# Side-chain preferences of a minibinder for an RNA pseudouridylate synthase

Target, from Gracilibacillus halophilus: MLIAKHRLSHSILFQDQQVGRIHRSYFACISGHMAQTQGTIDEPIGRKPGSIIERQVHVDGKCAVTDYHVIKQEEKYSFVEVKLRTGRTHQIRVHFAYIGHPLLGDDLYGDDQTLMNRHALHCYDLSFVHPLTGEEMTFSQPLPADMRKFL

Starting binder, 72 residues: DRDKKIIKKAKRILKKEKISKSKRKKVIKYIKEILDQDLNGSYQVINLVLEDIKKYPKKVDKLIKFLKEMAA

Predicted starting complex, target first:
Amino acid sequence: MLIAKHRLSHSILFQDQQVGRIHRSYFACISGHMAQTQGTIDEPIGRKPGSIIERQVHVDGKCAVTDYHVIKQEEKYSFVEVKLRTGRTHQIRVHFAYIGHPLLGDDLYGDDQTLMNRHALHCYDLSFVHPLTGEEMTFSQPLPADMRKFL
Amino acid sequence: DRDKKIIKKAKRILKKEKISKSKRKKVIKYIKEILDQDLNGSYQVINLVLEDIKKYPKKVDKLIKFLKEMAA
Repeated sequence: MLIAKHRLSHSILFQDQQVGRIHRSYFACISGHMAQTQGTIDEPIGRKPGSIIERQVHVDGKCAVTDYHVIKQEEKYSFVEVKLRTGRTHQIRVHFAYIGHPLLGDDLYGDDQTLMNRHALHCYDLSFVHPLTGEEMTFSQPLPADMRKFL
Repeated sequence: DRDKKIIKKAKRILKKEKISKSKRKKVIKYIKEILDQDLNGSYQVINLVLEDIKKYPKKVDKLIKFLKEMAA
């Protein structure tokens, strides 16, 4: 059982500290080598025509911004830390596939499941300021076993 | 399914706390958008907000704004 660290609400004055305070951090295993060891993927994401599930990069999509940095590179994959500025459906999967590096095990946006049989993505940290109490909240989860082997 | 269960819970709480129909629709909309993000912590965040609505129904507008930001 993963334990989230948080504090219960208490009677304090609430401060209006809303915009830009939600942080989502992931580890991902992507195919191949990255030309840059860190960067930003800033491409709008919308629905793929004719699909209920799939998303795509599209000029008329909603703003989507993904920051990354490479932790480790191997012959067939890279292990990356990913931080989201936005949270569009399948954003990390779509963005990395768009730049030619789909996630290992991704059955929608890639086709290499030789190293993993599910998309290799894990949210290790979600943090935000509590909207009523103003306390910083963090939900953290350690890297699962099926992804630890890539690090 | 887990998504349907948490949406049902949200609707029950919003009605019990007499949240207006228009605000209930906004809460449900943003919860559905958060659930679409494939976040490990989505249910924990949604349940946190729902418990806050139960405790502080007068502050629902701030909680809607937070849900909108989380869904963005």

The site ran from a polar region around target R24 and G87, across strands bearing C123, F128 and F139, to a loop containing H130, P131 and L132. The binder met it with helices 3 and 4, neighboring loops and its C terminus. All structures and effects described here were computed, and none was measured. Each step introduced mutations into the parent, the best binder up to that point.

## The two ends of the site

Step 1 combined Q37H, K55L and F66L, and the interaction was predicted to be undermined. H37 lost the glutamine's hydrogen bond to the target G87 backbone, and binder A72 also let go of G87. L66 kept the phenylalanine's partners, while position 55 made no lasting contact either way. The loss around G87 was a plausible cause, although no mutation was isolated.

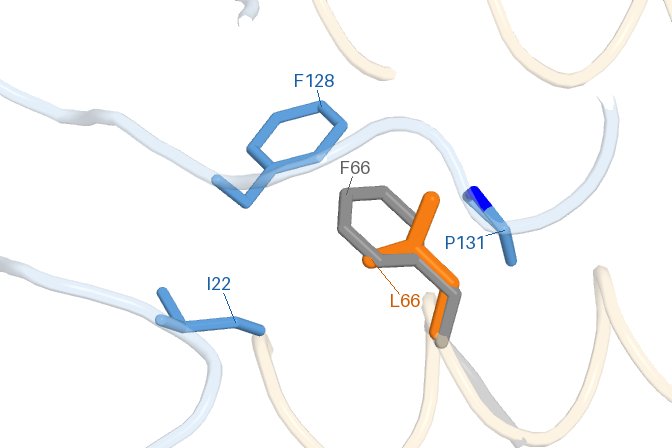
F66L near target I22, F128 and P131, with the old binder laid onto the new pose (old side chain gray, new orange, target blue). Here and below, any dashes link polar atoms that lie close in one sampled model; the discussion ignores those that don't recur across predictions.

Step 2, Y56S, was expected to make binding neither stronger nor weaker. Serine gave up the tyrosine's contact with target L132, perhaps at little cost because several other binder residues touched that leucine.

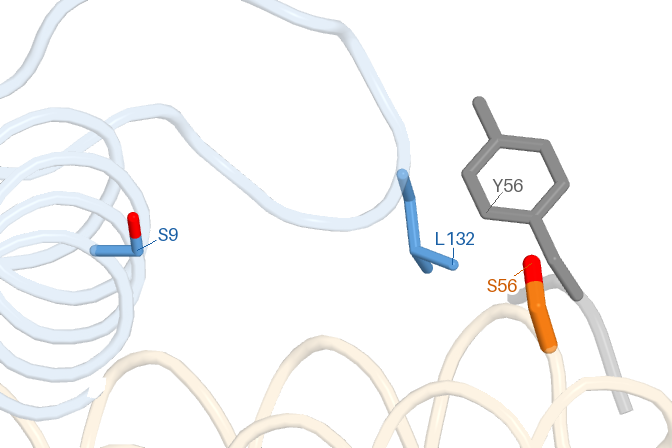
Y56S with target S9 and L132.

With L39V, D52Y and K62F in place in step 3, predicted binding was far weaker than for the parent. Binder L39 had rested on target R24 and Y26, D52 had hydrogen-bonded to target H130, and K62 had lain against target L132. The variant could not be placed reliably, so the damage could not be traced. The starting design remained the parent.

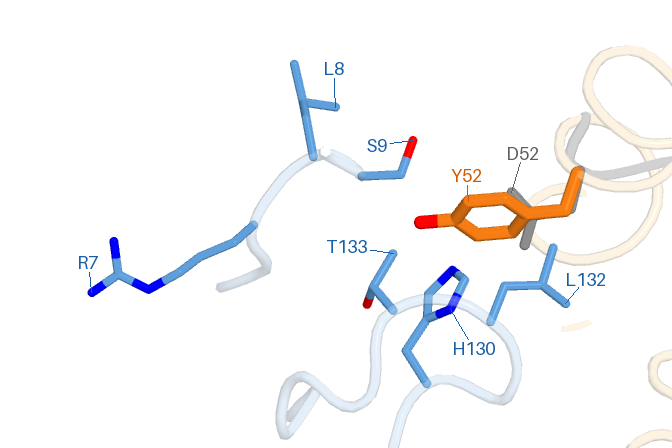
D52Y near target H130 and L132, with the variant laid onto the earlier pose.

## The helices and the surface around target F128

When step 4 introduced K5L, I31M and S42A, modelled binding improved, and this variant became the parent. None of these positions, in helices 1, 2 and 3, held a steady contact with the target before or after. The binder's loop nevertheless engaged further: the Q37 backbone bonded to target Y26, D38 met target L121, and L39 reached target L126, although V45 left target F139. An indirect effect on the binder's fold or seating seemed likely.

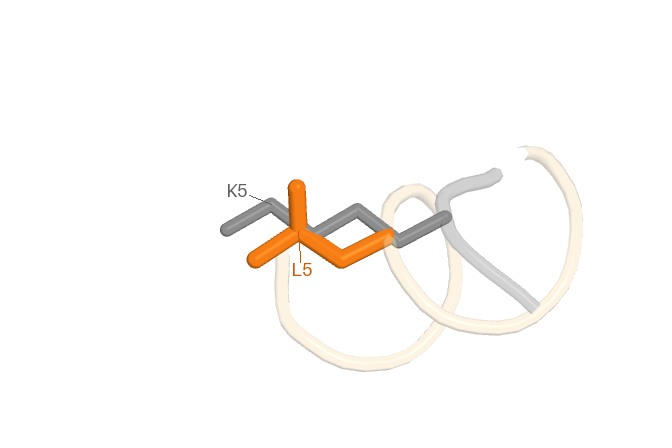
K5L, with no target residue close enough to be drawn.

Carrying F66M in step 5, the binder was predicted to attach much less firmly. Methionine in helix 4 still touched target F128 and P131, but the loop contacts just gained disappeared, and a new backbone bond from binder E69 to target R24 did not compensate. A rigid aromatic ring may have seated the helix better than a flexible chain.

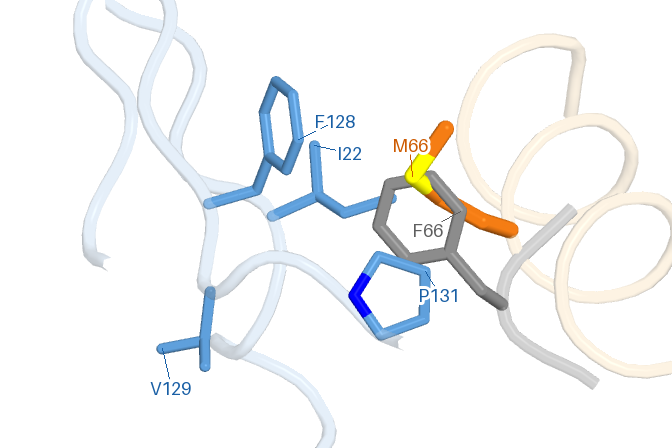
F66M with target I22, F128, V129 and P131.

Step 6, D52S, left the computed interaction essentially undisturbed. Serine in helix 3 only grazed target H130 and L132, which suggested that the aspartate's hydrogen bond to H130 was dispensable.

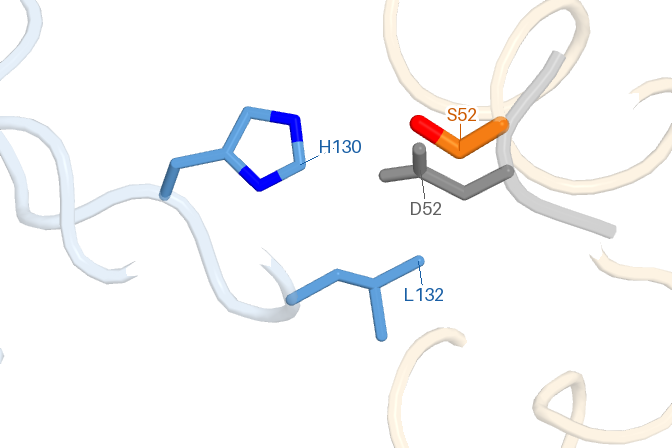
D52S with target H130 and L132.

There was likewise reason to expect little change in binding from L48M in step 7. Methionine lay against target F128 and H130 as leucine had, and binder V45 regained target F139. Either nonpolar side chain apparently suited this helix 3 position. None of these single mutations was retained.

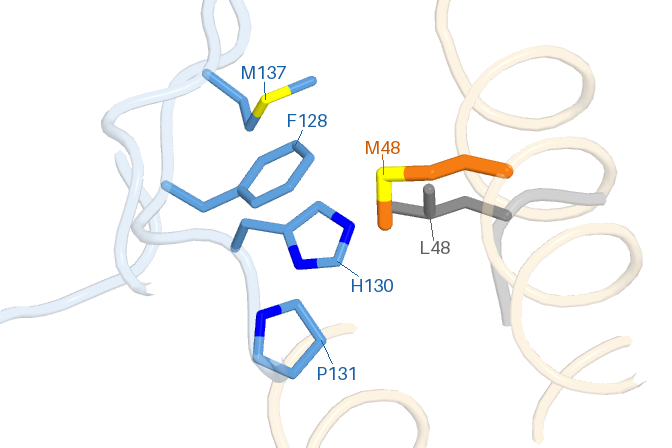
L48M with target F128, H130, P131 and M137.

## The loop, its neighbors and the C terminus

With D38S in place in step 8, modelled binding was weaker than for the parent. The aspartate had hydrogen-bonded to target H119 and leaned on target L121, whereas serine held neither. Bonds from binder Q37 to target Y26 and from binder A72 to target G87 also vanished, suggesting that the carboxylate helped position this whole end of the interface.

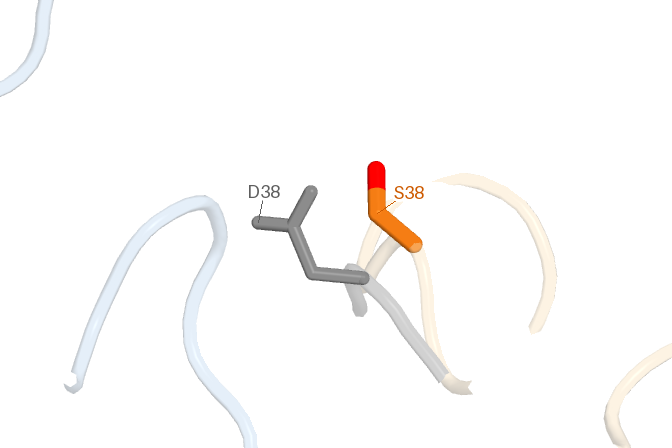
D38S, with the old binder laid onto the new pose and no target residue close enough to be drawn.

Once step 9 introduced N40L, L48H and K59W, predicted binding weakened. L40 spread over target C123 to D125 and F139 to Q141, but could not form the asparagine's hydrogen bonds to target H122 and C123. H48 withdrew from target F128 and H130, W59 stayed on target L132, and binder Q37 lost its hydrogen bonds. Broader packing at one position evidently did not offset the combined losses.

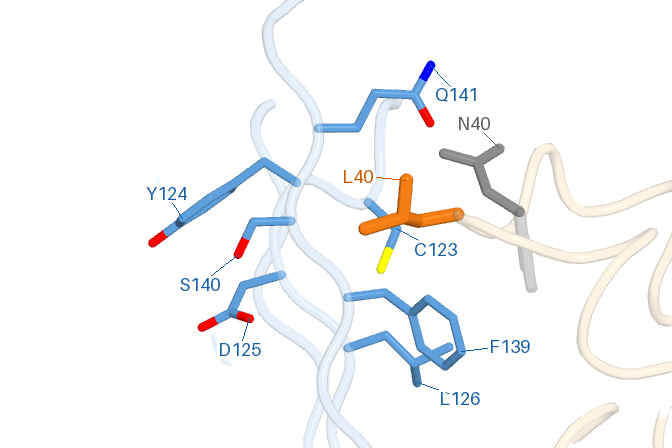
N40L with target C123 to L126 and F139 to Q141.

Carrying Q44N in step 10, the binder was expected to attach about as firmly as the parent. The shorter amide in helix 3 still reached target F139, and the loss of the bond between binder Q37 and target R24 had no evident cost.

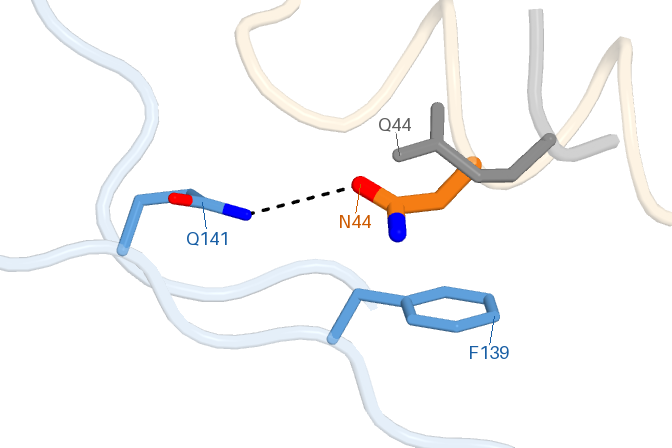
Q44N with target F139 and Q141.

In step 11, F66L, E69A and A72P together undermined the computed interaction. L66 stayed on target F128 and P131, and position 69 remained marginal. P72 touched target T89 in place of the alanine's backbone bonds to target R24 and G87, consistent with proline having no amide hydrogen to donate. Binder Q37 also lost its bonds to target Y26 and G87, but the mutations' separate effects were unresolved.

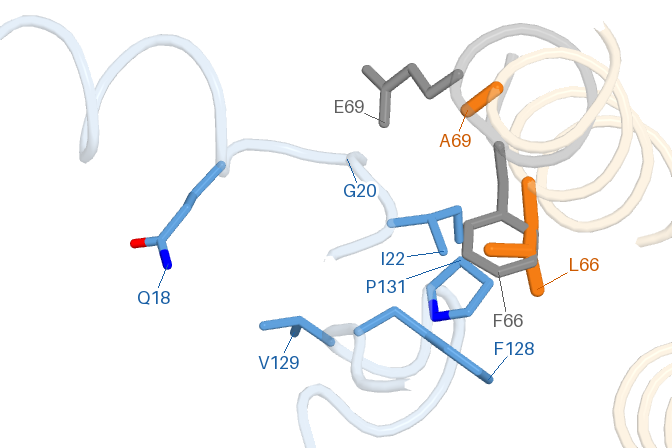
F66L and E69A with target Q18, G20, I22, F128, V129 and P131.

Step 12 combined Q37V, V45I and A72M, which were expected to make binding weaker. V37 lost the glutamine's bonds to target R24, Y26 and G87, and M72 merely rested on G87 without the earlier backbone bonds. I45 added target L126 to its contact with F128. As in step 1, replacing Q37 accompanied a setback, although again alongside other mutations. The step 4 design remained the parent.

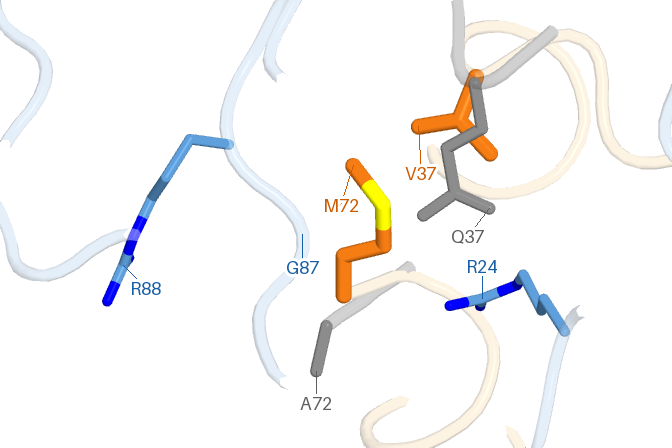
A72M and Q37V with target R24, G87 and R88.

## Helices 3 and 4 and the adjoining loop

With V45R in place in step 13, predicted binding was far weaker than for the parent. Valine in helix 3 had sat against target F128, and the variant had no dependable placement. A long, charged side chain probably could not be accommodated on this nonpolar surface.

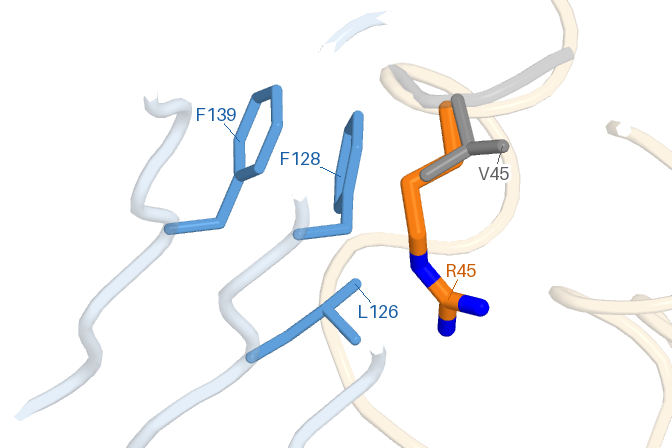
V45R near target L126, F128 and F139, with the variant laid onto the earlier pose.

When step 14 introduced K65R, modelled binding stayed about the same. Neither basic side chain in helix 4 engaged the target steadily, and a new contact between binder E69 and target I22 brought no clear benefit.

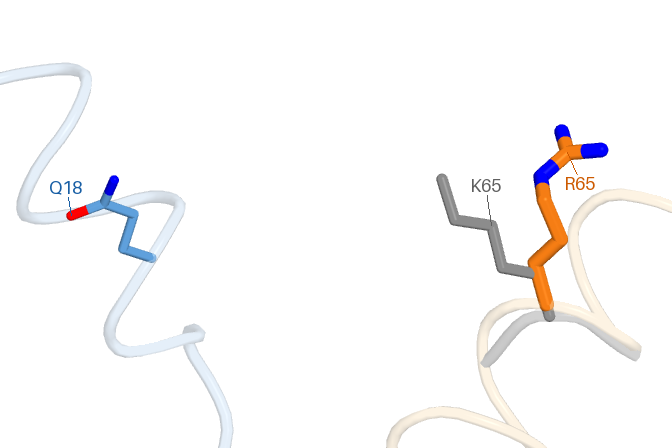
K65R with target Q18.

Carrying L48K, D52E and M70A in step 15, the binder was predicted to attach far less firmly. No reliable complex emerged. Binder L48 and M70 had both covered target F128, with M70 also reaching target I22 and L126. Since position 52 had tolerated serine, losing these nonpolar side chains was the likelier explanation, though not an isolated one.

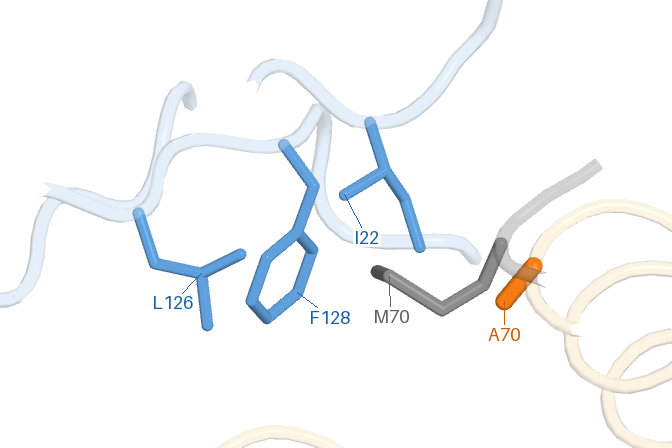
M70A with target I22, L126 and F128.

In step 16, L48K, K62I and F66L severely undermined the computed interaction. K48 left target F128 and H130 for M137 and F139, I62 added target P131 to its contact with L132, and L66 kept the phenylalanine's partners. The binder's loop also rearranged, losing the bond from N40 to target C123. The result fitted a preference for a nonpolar residue at 48 and a ring at 66, without separating the two.

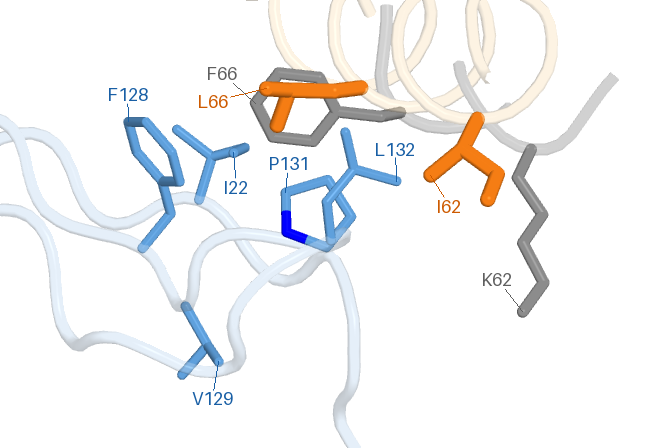
F66L and K62I with target I22, F128, V129, P131 and L132.

There was reason to expect stronger binding from G41M in step 17, and this variant became the parent. Glycine, in the loop just before helix 3, had only brushed target L126. Methionine packed against target C123, Y124, L126, F139, S140 and Q141. Filling this space apparently outweighed the loss of binder L39's contacts with target R24 and L126 and of binder N40's bond to target H122.

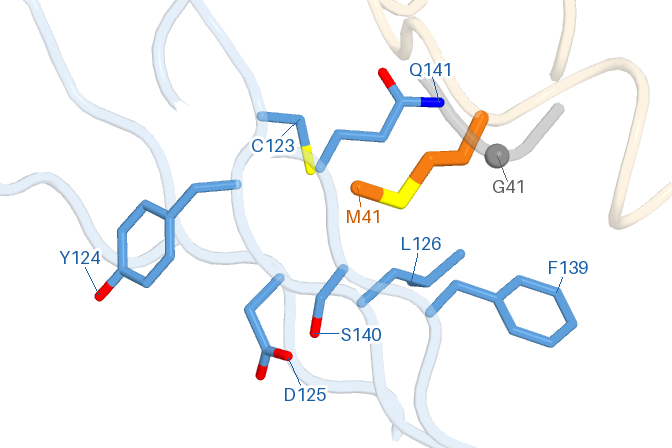
G41M with target C123 to L126 and F139 to Q141.

## The interface as a whole

The best design carried K5L, I31M, G41M and S42A. It was predicted to bind far better than the starting design, and its interface was modelled with confidence.

Final binder: DRDKLIIKKAKRILKKEKISKSKRKKVIKYMKEILDQDLNMAYQVINLVLEDIKKYPKKVDKLIKFLKEMAA

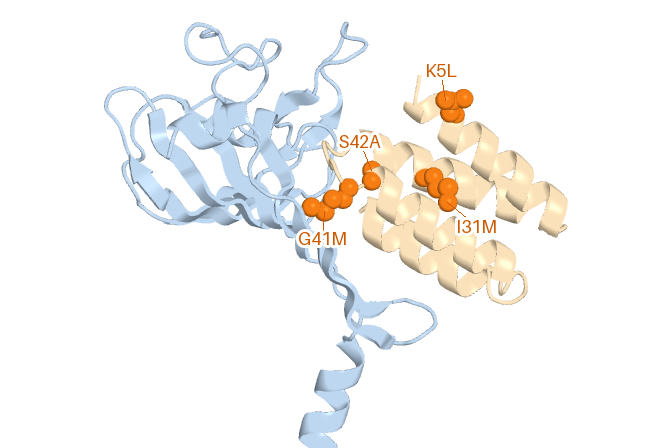
The final complex, with the target pale blue, the binder pale orange and side chains differing from the start as orange spheres.

The predictions favored nonpolar coverage of the target strands: methionine at binder position 41 beside target L126 and F139, and phenylalanine at 66 and leucine or methionine at 48 against target F128. They also favored a polar network, with binder D38 bonded to target H119. Variants with several mutations gave more tentative support for keeping binder M70 on the nonpolar surface and binder Q37, N40 and A72 bonded to target R24, Y26, G87 and C123. Binder positions 44, 52, 56 and 65 each tolerated the single replacement tried.

The predictions argued most directly against arginine at binder position 45, methionine at 66 and serine at 38. Less directly, they disfavored lysine or histidine at 48, leucine at 66, and trading the hydrogen bonds of the loop or C terminus for nonpolar contact.